# A nanobody on the helices of a MerR family regulator

The surface this nanobody covers is mostly helical, with a few loop residues and a mix of charged, polar and nonpolar side chains. It belongs to a MerR family transcriptional regulator from Spirochaetales. Every structure and outcome here is computational, a prediction rather than an assay result.

Target: MTYSIGEVEELTGIKAHVLRYWEEVVPGFSPQKDLGGRRTYTQREVEIIFRLKYLINEKKFTAEGAGQQILEESQALEENADLIRQIHEARSELADTYLKLKRLSQACGQSAHTDSSEPQQHSSDA

Starting nanobody: QVQLQESGGGLVQAGGSLRLSCAASGSISRVKLWGWYRQAPGKQREFVAISYEEVILYAGSVKGRFTISRDNAKNTVYLQMNSLEPEDTAVYYCNVSVLYREYWGQGTQVTVSA

Modelled complex:
């Protein structure tokens, strides 16, 4: 059973044009259309949308990068998939912490090499 | 594999209440995405309620009368149905998506008499 694009917008807060873009760039995310040509979303596809929202909006993945991570998760055996997600979260937290520590080190006047001193946060805008 | 067991259906008079339960077993991962659907005789299955973490959406026809809730420790979702009307008569189904795989329960009958 399925949801309309309007129901998905209300549920997820993701606008229809963004959903259409994700369908174009995320492998394995291709909602079917009903007899009137309107997009329909399954429960599985709603799960994918919530995961994309988290990866793109909170973890700053590109849409393509988030899609690749979801593909890897969906191909893993069930007993491994949750562990893979936990590993990805841990890596992201370490990266955030490293950048914070590097900024604090620079604020304390460490090193004269200021031209490369501010590592840009690794932001991957979707 | 995930298995879903619905319970709590039955016969109730209009204006009455029922509480449906759906327990998920066999999943290594905690279920985050729950849905309730219903199918009346001769009609297509329709959306009733969906829950993802703290986000909840209801179908317009049940909003304000039905409440979805869950117990993550028991891997169980509930549907509290108040102010029942004969039009709520249907088989109610639980549906989940876990690690991008969908699972359906067998359904539980709810009958609301005038």
């Amino acid at each position: 059973m399925t949801y309309s694009i309007g129901e998905v917008e209300e549920l997820t807060g993701i606008k229809a044009h963004v959903l259409r873009y994700w369908e174009e760039v995320v492998p394995g995310f291709s909602p079917q259309k009903d007899l009137g040509g309107r997009r329909t979303y399954t429960q599985r596809e709603v799960e994918i949308i919530f995961r994309l929202k988290y990866l793109i909006n909170e973890k700053k993945f590109t849409a393509e990068g988030a899609g690749q991570q979801i593909l890897e998760e969906s191909q893993a055996l069930e007993e491994n998939a949750d562990l893979i997600r936990q590993i990805h979260e841990a890596r992201s937290e370490l990266a955030d912490t490293y950048l914070k520590l590097k900024r604090l080190s620079q604020a304390c006047g460490q090193s004269a090499h200021t031209d490369s001193s501010e590592p840009q946060q690794h932001s991957s805008d979707a | 594999q995930v298995q879903l067991q619905e319970s709590g259906g039955g016969l109730v008079q209009a204006g009455g209440s029922l509480r449906l339960s759906c327990a998920a077993s066999g999943s290594i991962s905690r279920v985050k995405l729950w849905g309730w659907y219903r199918q009346a005789p001769g009609k297509q299955r329709e959306f009733v309620a969906i829950s993802y973490e703290e986000v909840i959406l209801y179908a317009g026809s049940v909003k304000g009368r039905f409440t979805i809730s869950r117990d993550n420790a028991k891997n169980t979702v509930y549907l509290q149905m108040n102010s029942l009307e004969p039009e709520d008569t249907a088989v109610y189904y639980c549906n989940v998506s876990v690690l991008y795989r969908e699972y359906w329960g067998q359904g539980t009958q709810v009958t609301v008499s005038a």

Numbering is sequential along each chain, without an antibody scheme. Each design mutates the incumbent, the best binder so far, which is initially the starting nanobody.

## CDR3 and CDR2 against the helices

Binder Leu99, in CDR3, packs on target Ala81 and hydrogen-bonds through its backbone to Glu47. Is Leu99 to Gly affinity-enhancing, affinity-reducing or neutral?

Result: Predicted to be strongly affinity-reducing. No reliable pose emerges. Glycine removes packing and adds flexibility, which this version of the binder may not tolerate.

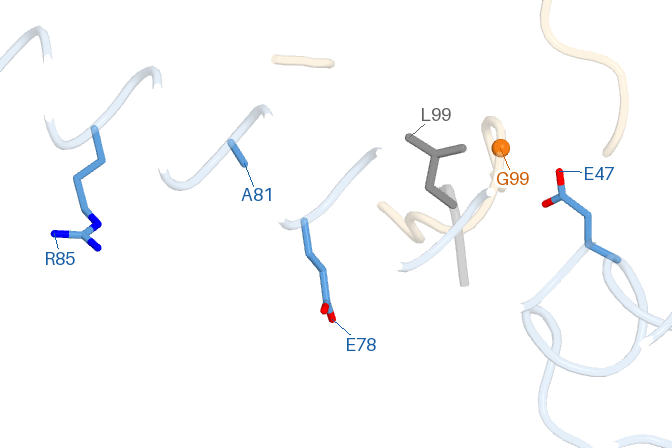
Leu99 to Gly near target Glu47 and Ala81, with the old side chain gray, the new residue orange and target residues blue. The close-ups each come from a single predicted structure, whose polar contacts are dashed; the text follows the consensus of the predictions, so the two can differ.

Binder Tyr52, in CDR2, rests on target Phe50. Binder Tyr100, in CDR3, lies against target Arg44, Glu47, Ile48, Ile70 and Ser74, and hydrogen-bonds to Glu73. What do Tyr52 to Val and Tyr100 to His together do to affinity?

Result: They lower predicted affinity sharply. The complex becomes uncertain. Both replacements are smaller and could leave gaps, but neither can be blamed individually.

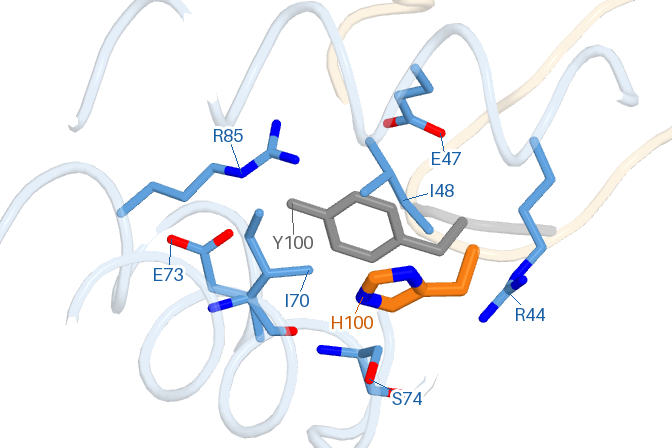
Tyr100 to His, overlaid on the earlier pose near target Arg44, Glu47 and Glu73.

Does Tyr52 to Trp, which enlarges the binder ring touching target Phe50, impair binding?

Result: Yes, predicted binding is severely impaired. No dependable arrangement appears, suggesting that aromatic character alone is insufficient and shape matters.

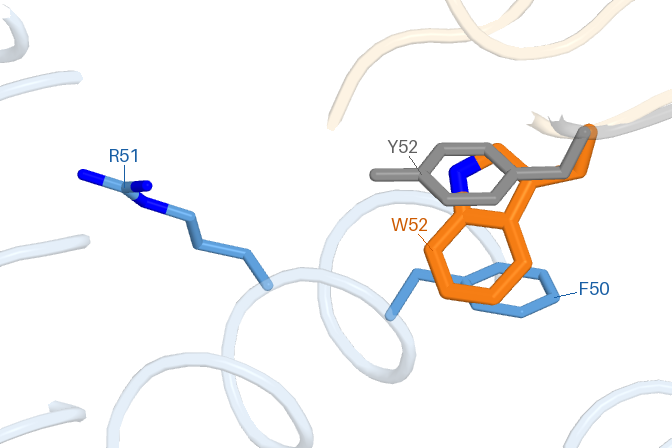
Tyr52 to Trp, overlaid on the earlier pose beside target Phe50 and Arg51.

## Around target Gln43, Arg44 and Glu47

Binder Gly35, in CDR1, only grazes target Gln43. True or false: Gly35 to Pro makes a weaker binder?

Result: True, it is predicted to be much weaker. Its placement is unresolved. Proline restricts the backbone and lacks an amide hydrogen, so it may disturb the nanobody's own strand.

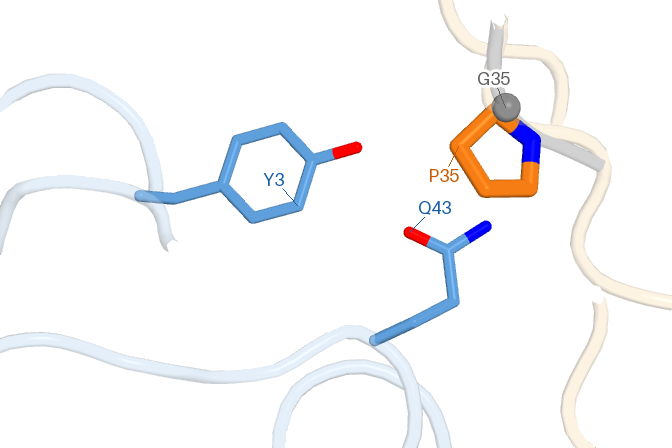
Gly35 to Pro, overlaid on the earlier pose near target Tyr3 and Gln43.

Binder Glu102, in CDR3, hydrogen-bonds to target Thr42 and the backbone of Gln43 and Arg44. How does Glu102 to Asp affect binding strength?

Result: Predicted strength decreases steeply. No convincing complex forms. Aspartate keeps the charge but is one carbon shorter, probably too short to reach the backbone amides at the start of this helix.

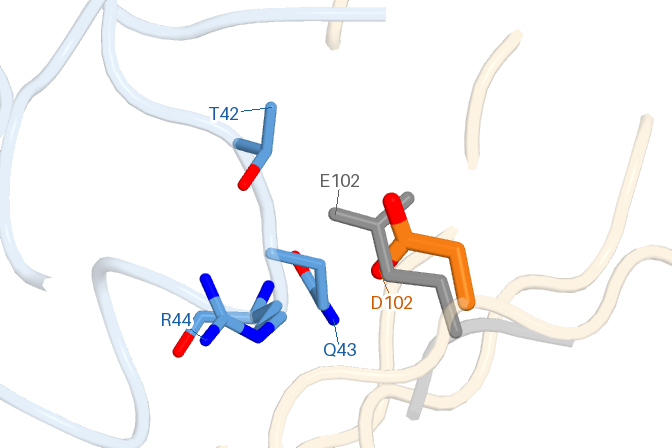
Glu102 to Asp, overlaid on the earlier pose beside target Thr42, Gln43 and Arg44.

Binder Tyr100 spans the target from Arg44 and Glu47 to Ile70 and Glu73. How would you classify Tyr100 to Thr?

Result: Strongly affinity-reducing, by prediction. The pose is unreliable. Threonine retains a hydroxyl but presumably lacks the ring's reach and packing surface.

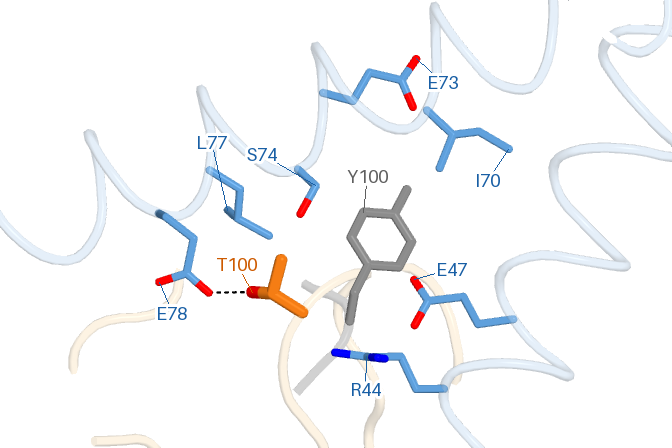
Tyr100 to Thr among target Arg44, Glu47, Ile70 and Glu73.

Back at the binder's light contact with target Gln43, what does Gly35 to Ser do to affinity?

Result: It lowers expected affinity greatly. There is no trustworthy pose to inspect. Even a small side chain may be crowded among these neighbours.

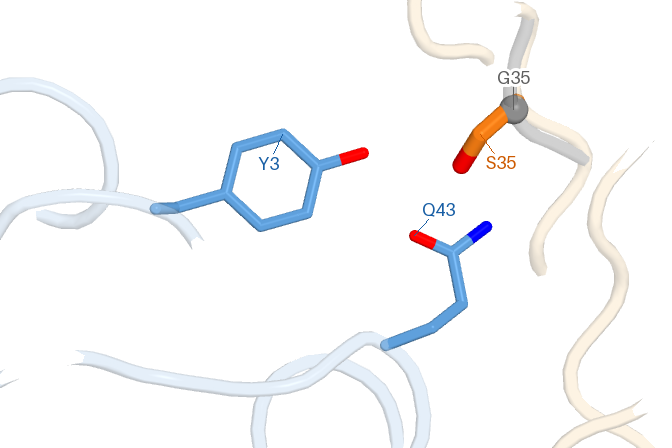
Gly35 to Ser, overlaid on the earlier pose near target Tyr3 and Gln43.

Binder Asn95, in CDR3, packs against target Gln43. Does Asn95 to Gly impair binding?

Result: No, predicted binding improves, and this design becomes the incumbent. Gly95 hardly meets target Gln43, but binder Tyr37 now packs on that residue and the backbone of binder Val96 hydrogen-bonds to it. Removing the side chain seems to let the glutamine settle closer.

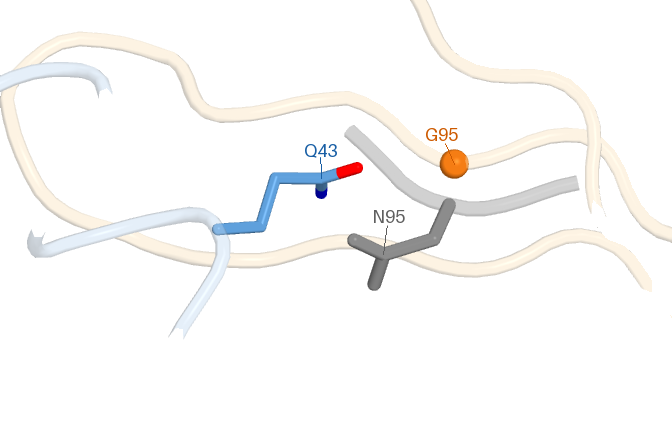
Asn95 to Gly beside target Gln43.

Binder Ser97, in CDR3, touches target Gln43 and hydrogen-bonds to Glu47. True or false: Ser97 to Ala weakens the binder?

Result: True, it becomes far weaker in the prediction. Its position is now doubtful. Alanine lacks only the hydroxyl, which points to the bond with target Glu47 as important.

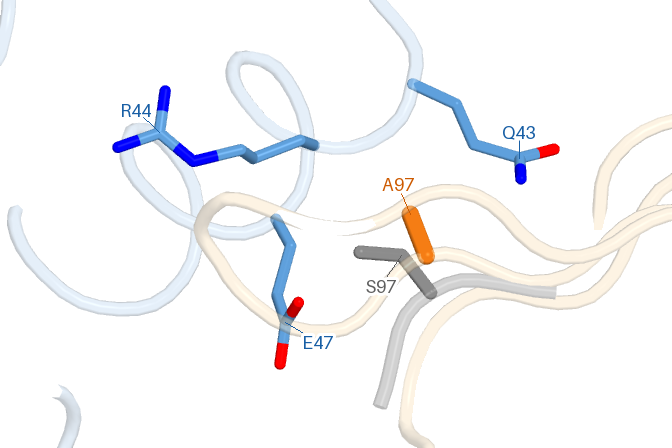
Ser97 to Ala, overlaid on the earlier pose near target Gln43, Arg44 and Glu47.

## The edges and centre of the site

Binder Arg101, in CDR3, brushes target Glu47, Ser74 and Glu78. What is the impact of Arg101 to Met?

Result: Computed binding strength decreases substantially. Methionine skims only target Glu47. Binder Tyr100 gains packing on target Arg44, while binder Tyr37 loses its packing on Gln43. A positive charge probably suits this acidic neighbourhood even without close contact.

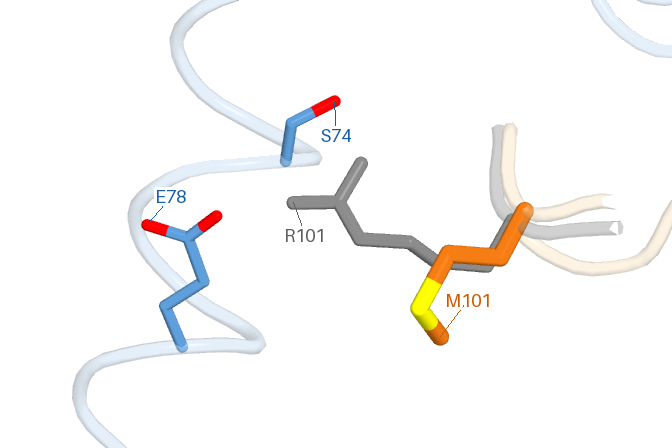
Arg101 to Met near target Ser74 and Glu78.

Binder Leu57, in CDR2, lies on target Glu10 and Leu11. Is Leu57 to Asn enhancing, reducing or neutral for affinity?

Result: Predicted to be heavily affinity-reducing. Asparagine still touches target Leu11 and hydrogen-bonds to its backbone, but leaves Glu10. Elsewhere, binder Leu99 and Tyr100 gain contacts, while binder Lys32 approaches the like-charged target Arg85. The new bond apparently cannot repay the lost nonpolar packing and possible repulsion.

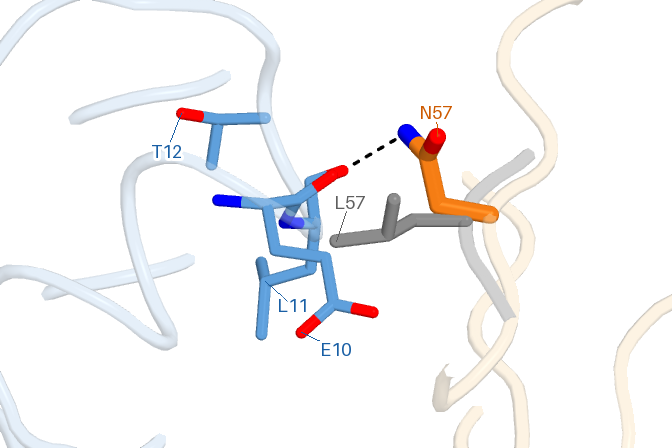
Leu57 to Asn near target Glu10, Leu11 and Thr12, with the old binder overlaid on the new pose.

In the incumbent, binder Gly35 grazes target Gln43, while binder Leu99 packs on target Leu77 and bonds through its backbone to Glu47. What do Gly35 to Ser and Leu99 to Gly together do to affinity?

Result: They raise predicted affinity, and both join Gly95 in the new incumbent. Ser35 hydrogen-bonds to target Gln43, while binder Tyr37 gives up its bond and packing there. Gly99 keeps the backbone bond to target Glu47.

Each mutation alone was very costly in the starting nanobody. Gly95 may have made room for the serine, but neither mutation is tested alone on that background, so the credit stays with the pair.

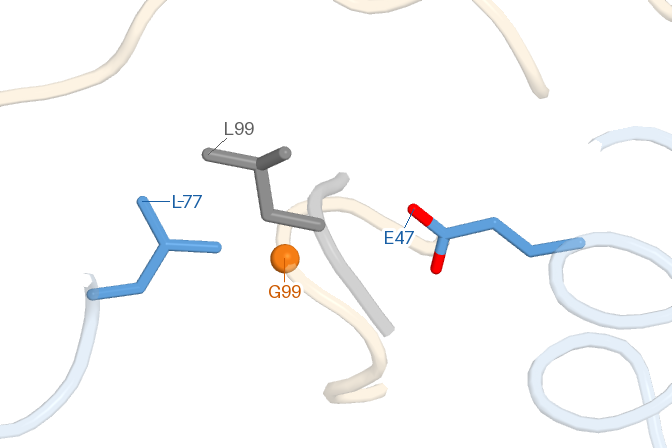
Leu99 to Gly beside target Glu47 and Leu77.

## CDR side chains across the helical face

Binder Leu33, in CDR1, sits against target Gln43, Val46 and Glu47. Does Leu33 to Gln impair binding?

Result: Yes, modelled binding is badly impaired. No credible pose remains. A polar amide is likely a poor partner for the valine and the carbon stems of its neighbours.

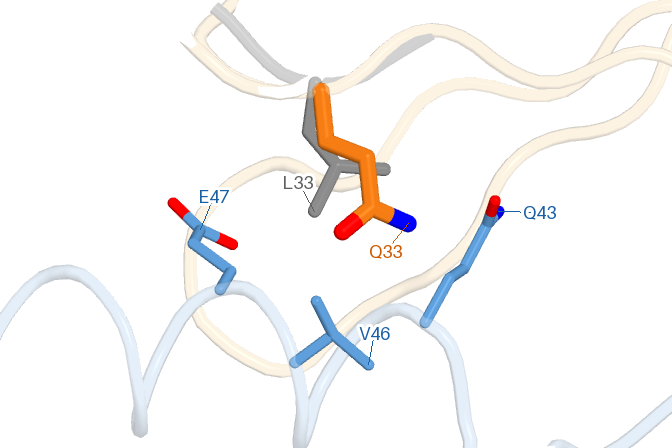
Leu33 to Gln, overlaid on the earlier pose against target Gln43, Val46 and Glu47.

Binder Tyr100 now packs on target Glu47, Ile48, Arg51, Ile70 and Ser74, still bonding to Glu73. True or false: Tyr100 to Gly gives a weaker binder?

Result: True, it is expected to be far weaker. The partners have no well-defined arrangement. As with threonine, losing the ring probably leaves the space between these helices unfilled.

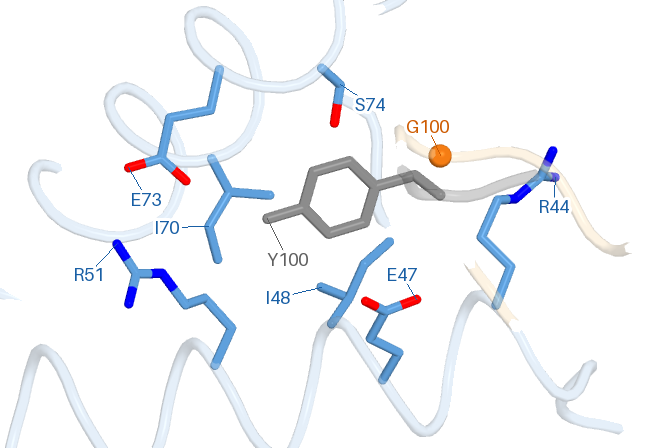
Tyr100 to Gly among target Glu47, Ile48, Arg51, Ile70 and Glu73.

In this incumbent, binder Arg101 forms a salt bridge with target Glu78. How does Arg101 to Ser affect binding strength?

Result: Predicted strength decreases markedly. The model cannot place the binder with confidence. Serine and methionine differ in size but are both uncharged, suggesting that the charge matters.

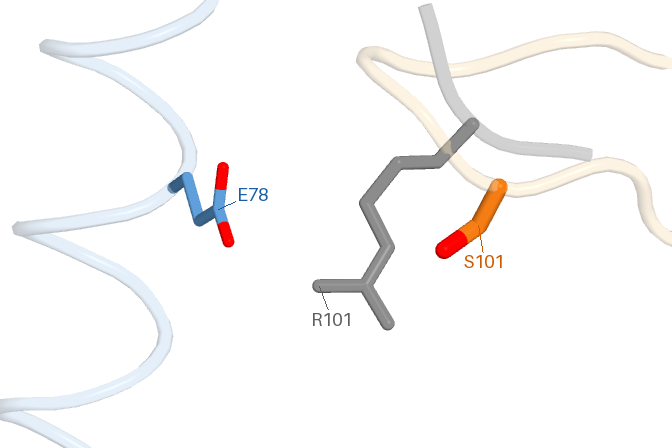
Arg101 to Ser near target Glu78.

Binder Val55, in CDR2, packs on target Leu11. How would you classify Val55 to Ala?

Result: Predicted to be affinity-enhancing, and it is kept. Alanine packs on target Phe50 instead. The smaller side chain may let the loop sit more snugly, though the contacts alone do not explain the gain.

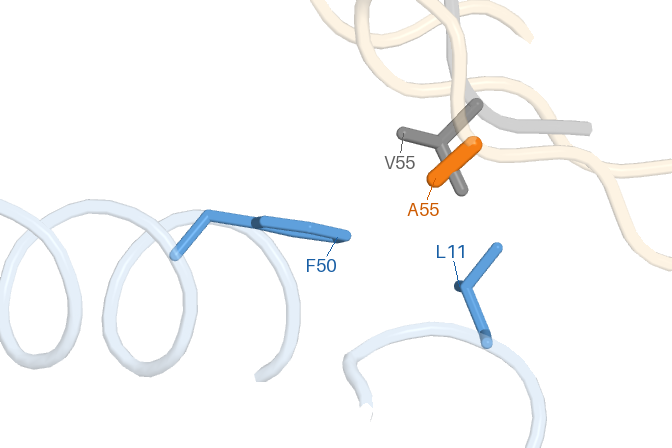
Val55 to Ala near target Leu11 and Phe50.

## What this target wants

The best design carries Gly35 to Ser, Val55 to Ala, Asn95 to Gly and Leu99 to Gly. Its modelled interface is confident, and it is predicted to bind far better than the starting nanobody.

Final nanobody: QVQLQESGGGLVQAGGSLRLSCAASGSISRVKLWSWYRQAPGKQREFVAISYEEAILYAGSVKGRFTISRDNAKNTVYLQMNSLEPEDTAVYYCGVSVGYREYWGQGTQVTVSA

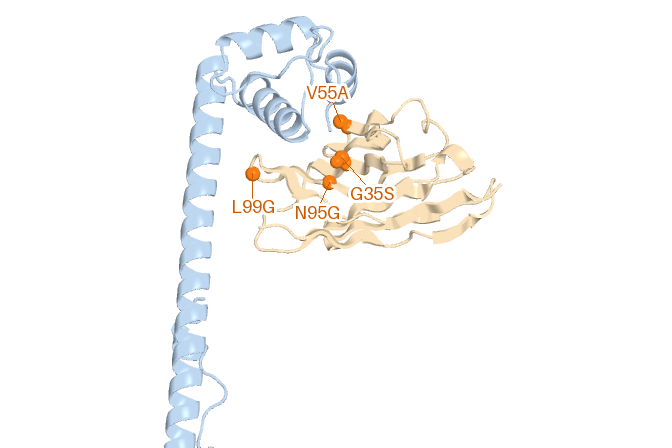
The final complex, with the target pale blue, the binder pale orange and the mutated side chains as orange spheres.

The predictions favor precisely placed polar groups around target Thr42, Gln43, Arg44 and Glu47. These come from the hydroxyl of binder Ser97, the full length of Glu102, and the backbone of Val96, Gly99 and Tyr100. Glycine at binder position 95 appears to give target Gln43 room, and Ser35 with Gly99 is favored on that background.

Around this centre, they favor binder Tyr100 reaching between the helices to target Glu73, Tyr52 against target Phe50, and a small Ala55. Binder Leu33 and Leu57 supply nonpolar cover for target Val46 and Leu11. Binder Arg101 is worth keeping for its charge, although it is not among the main final contacts.

On the binder, the predictions argue against shrinking Tyr100 or Glu102, enlarging Tyr52, removing the Ser97 hydroxyl, neutralizing Arg101, making Leu33 or Leu57 polar, or placing proline at position 35.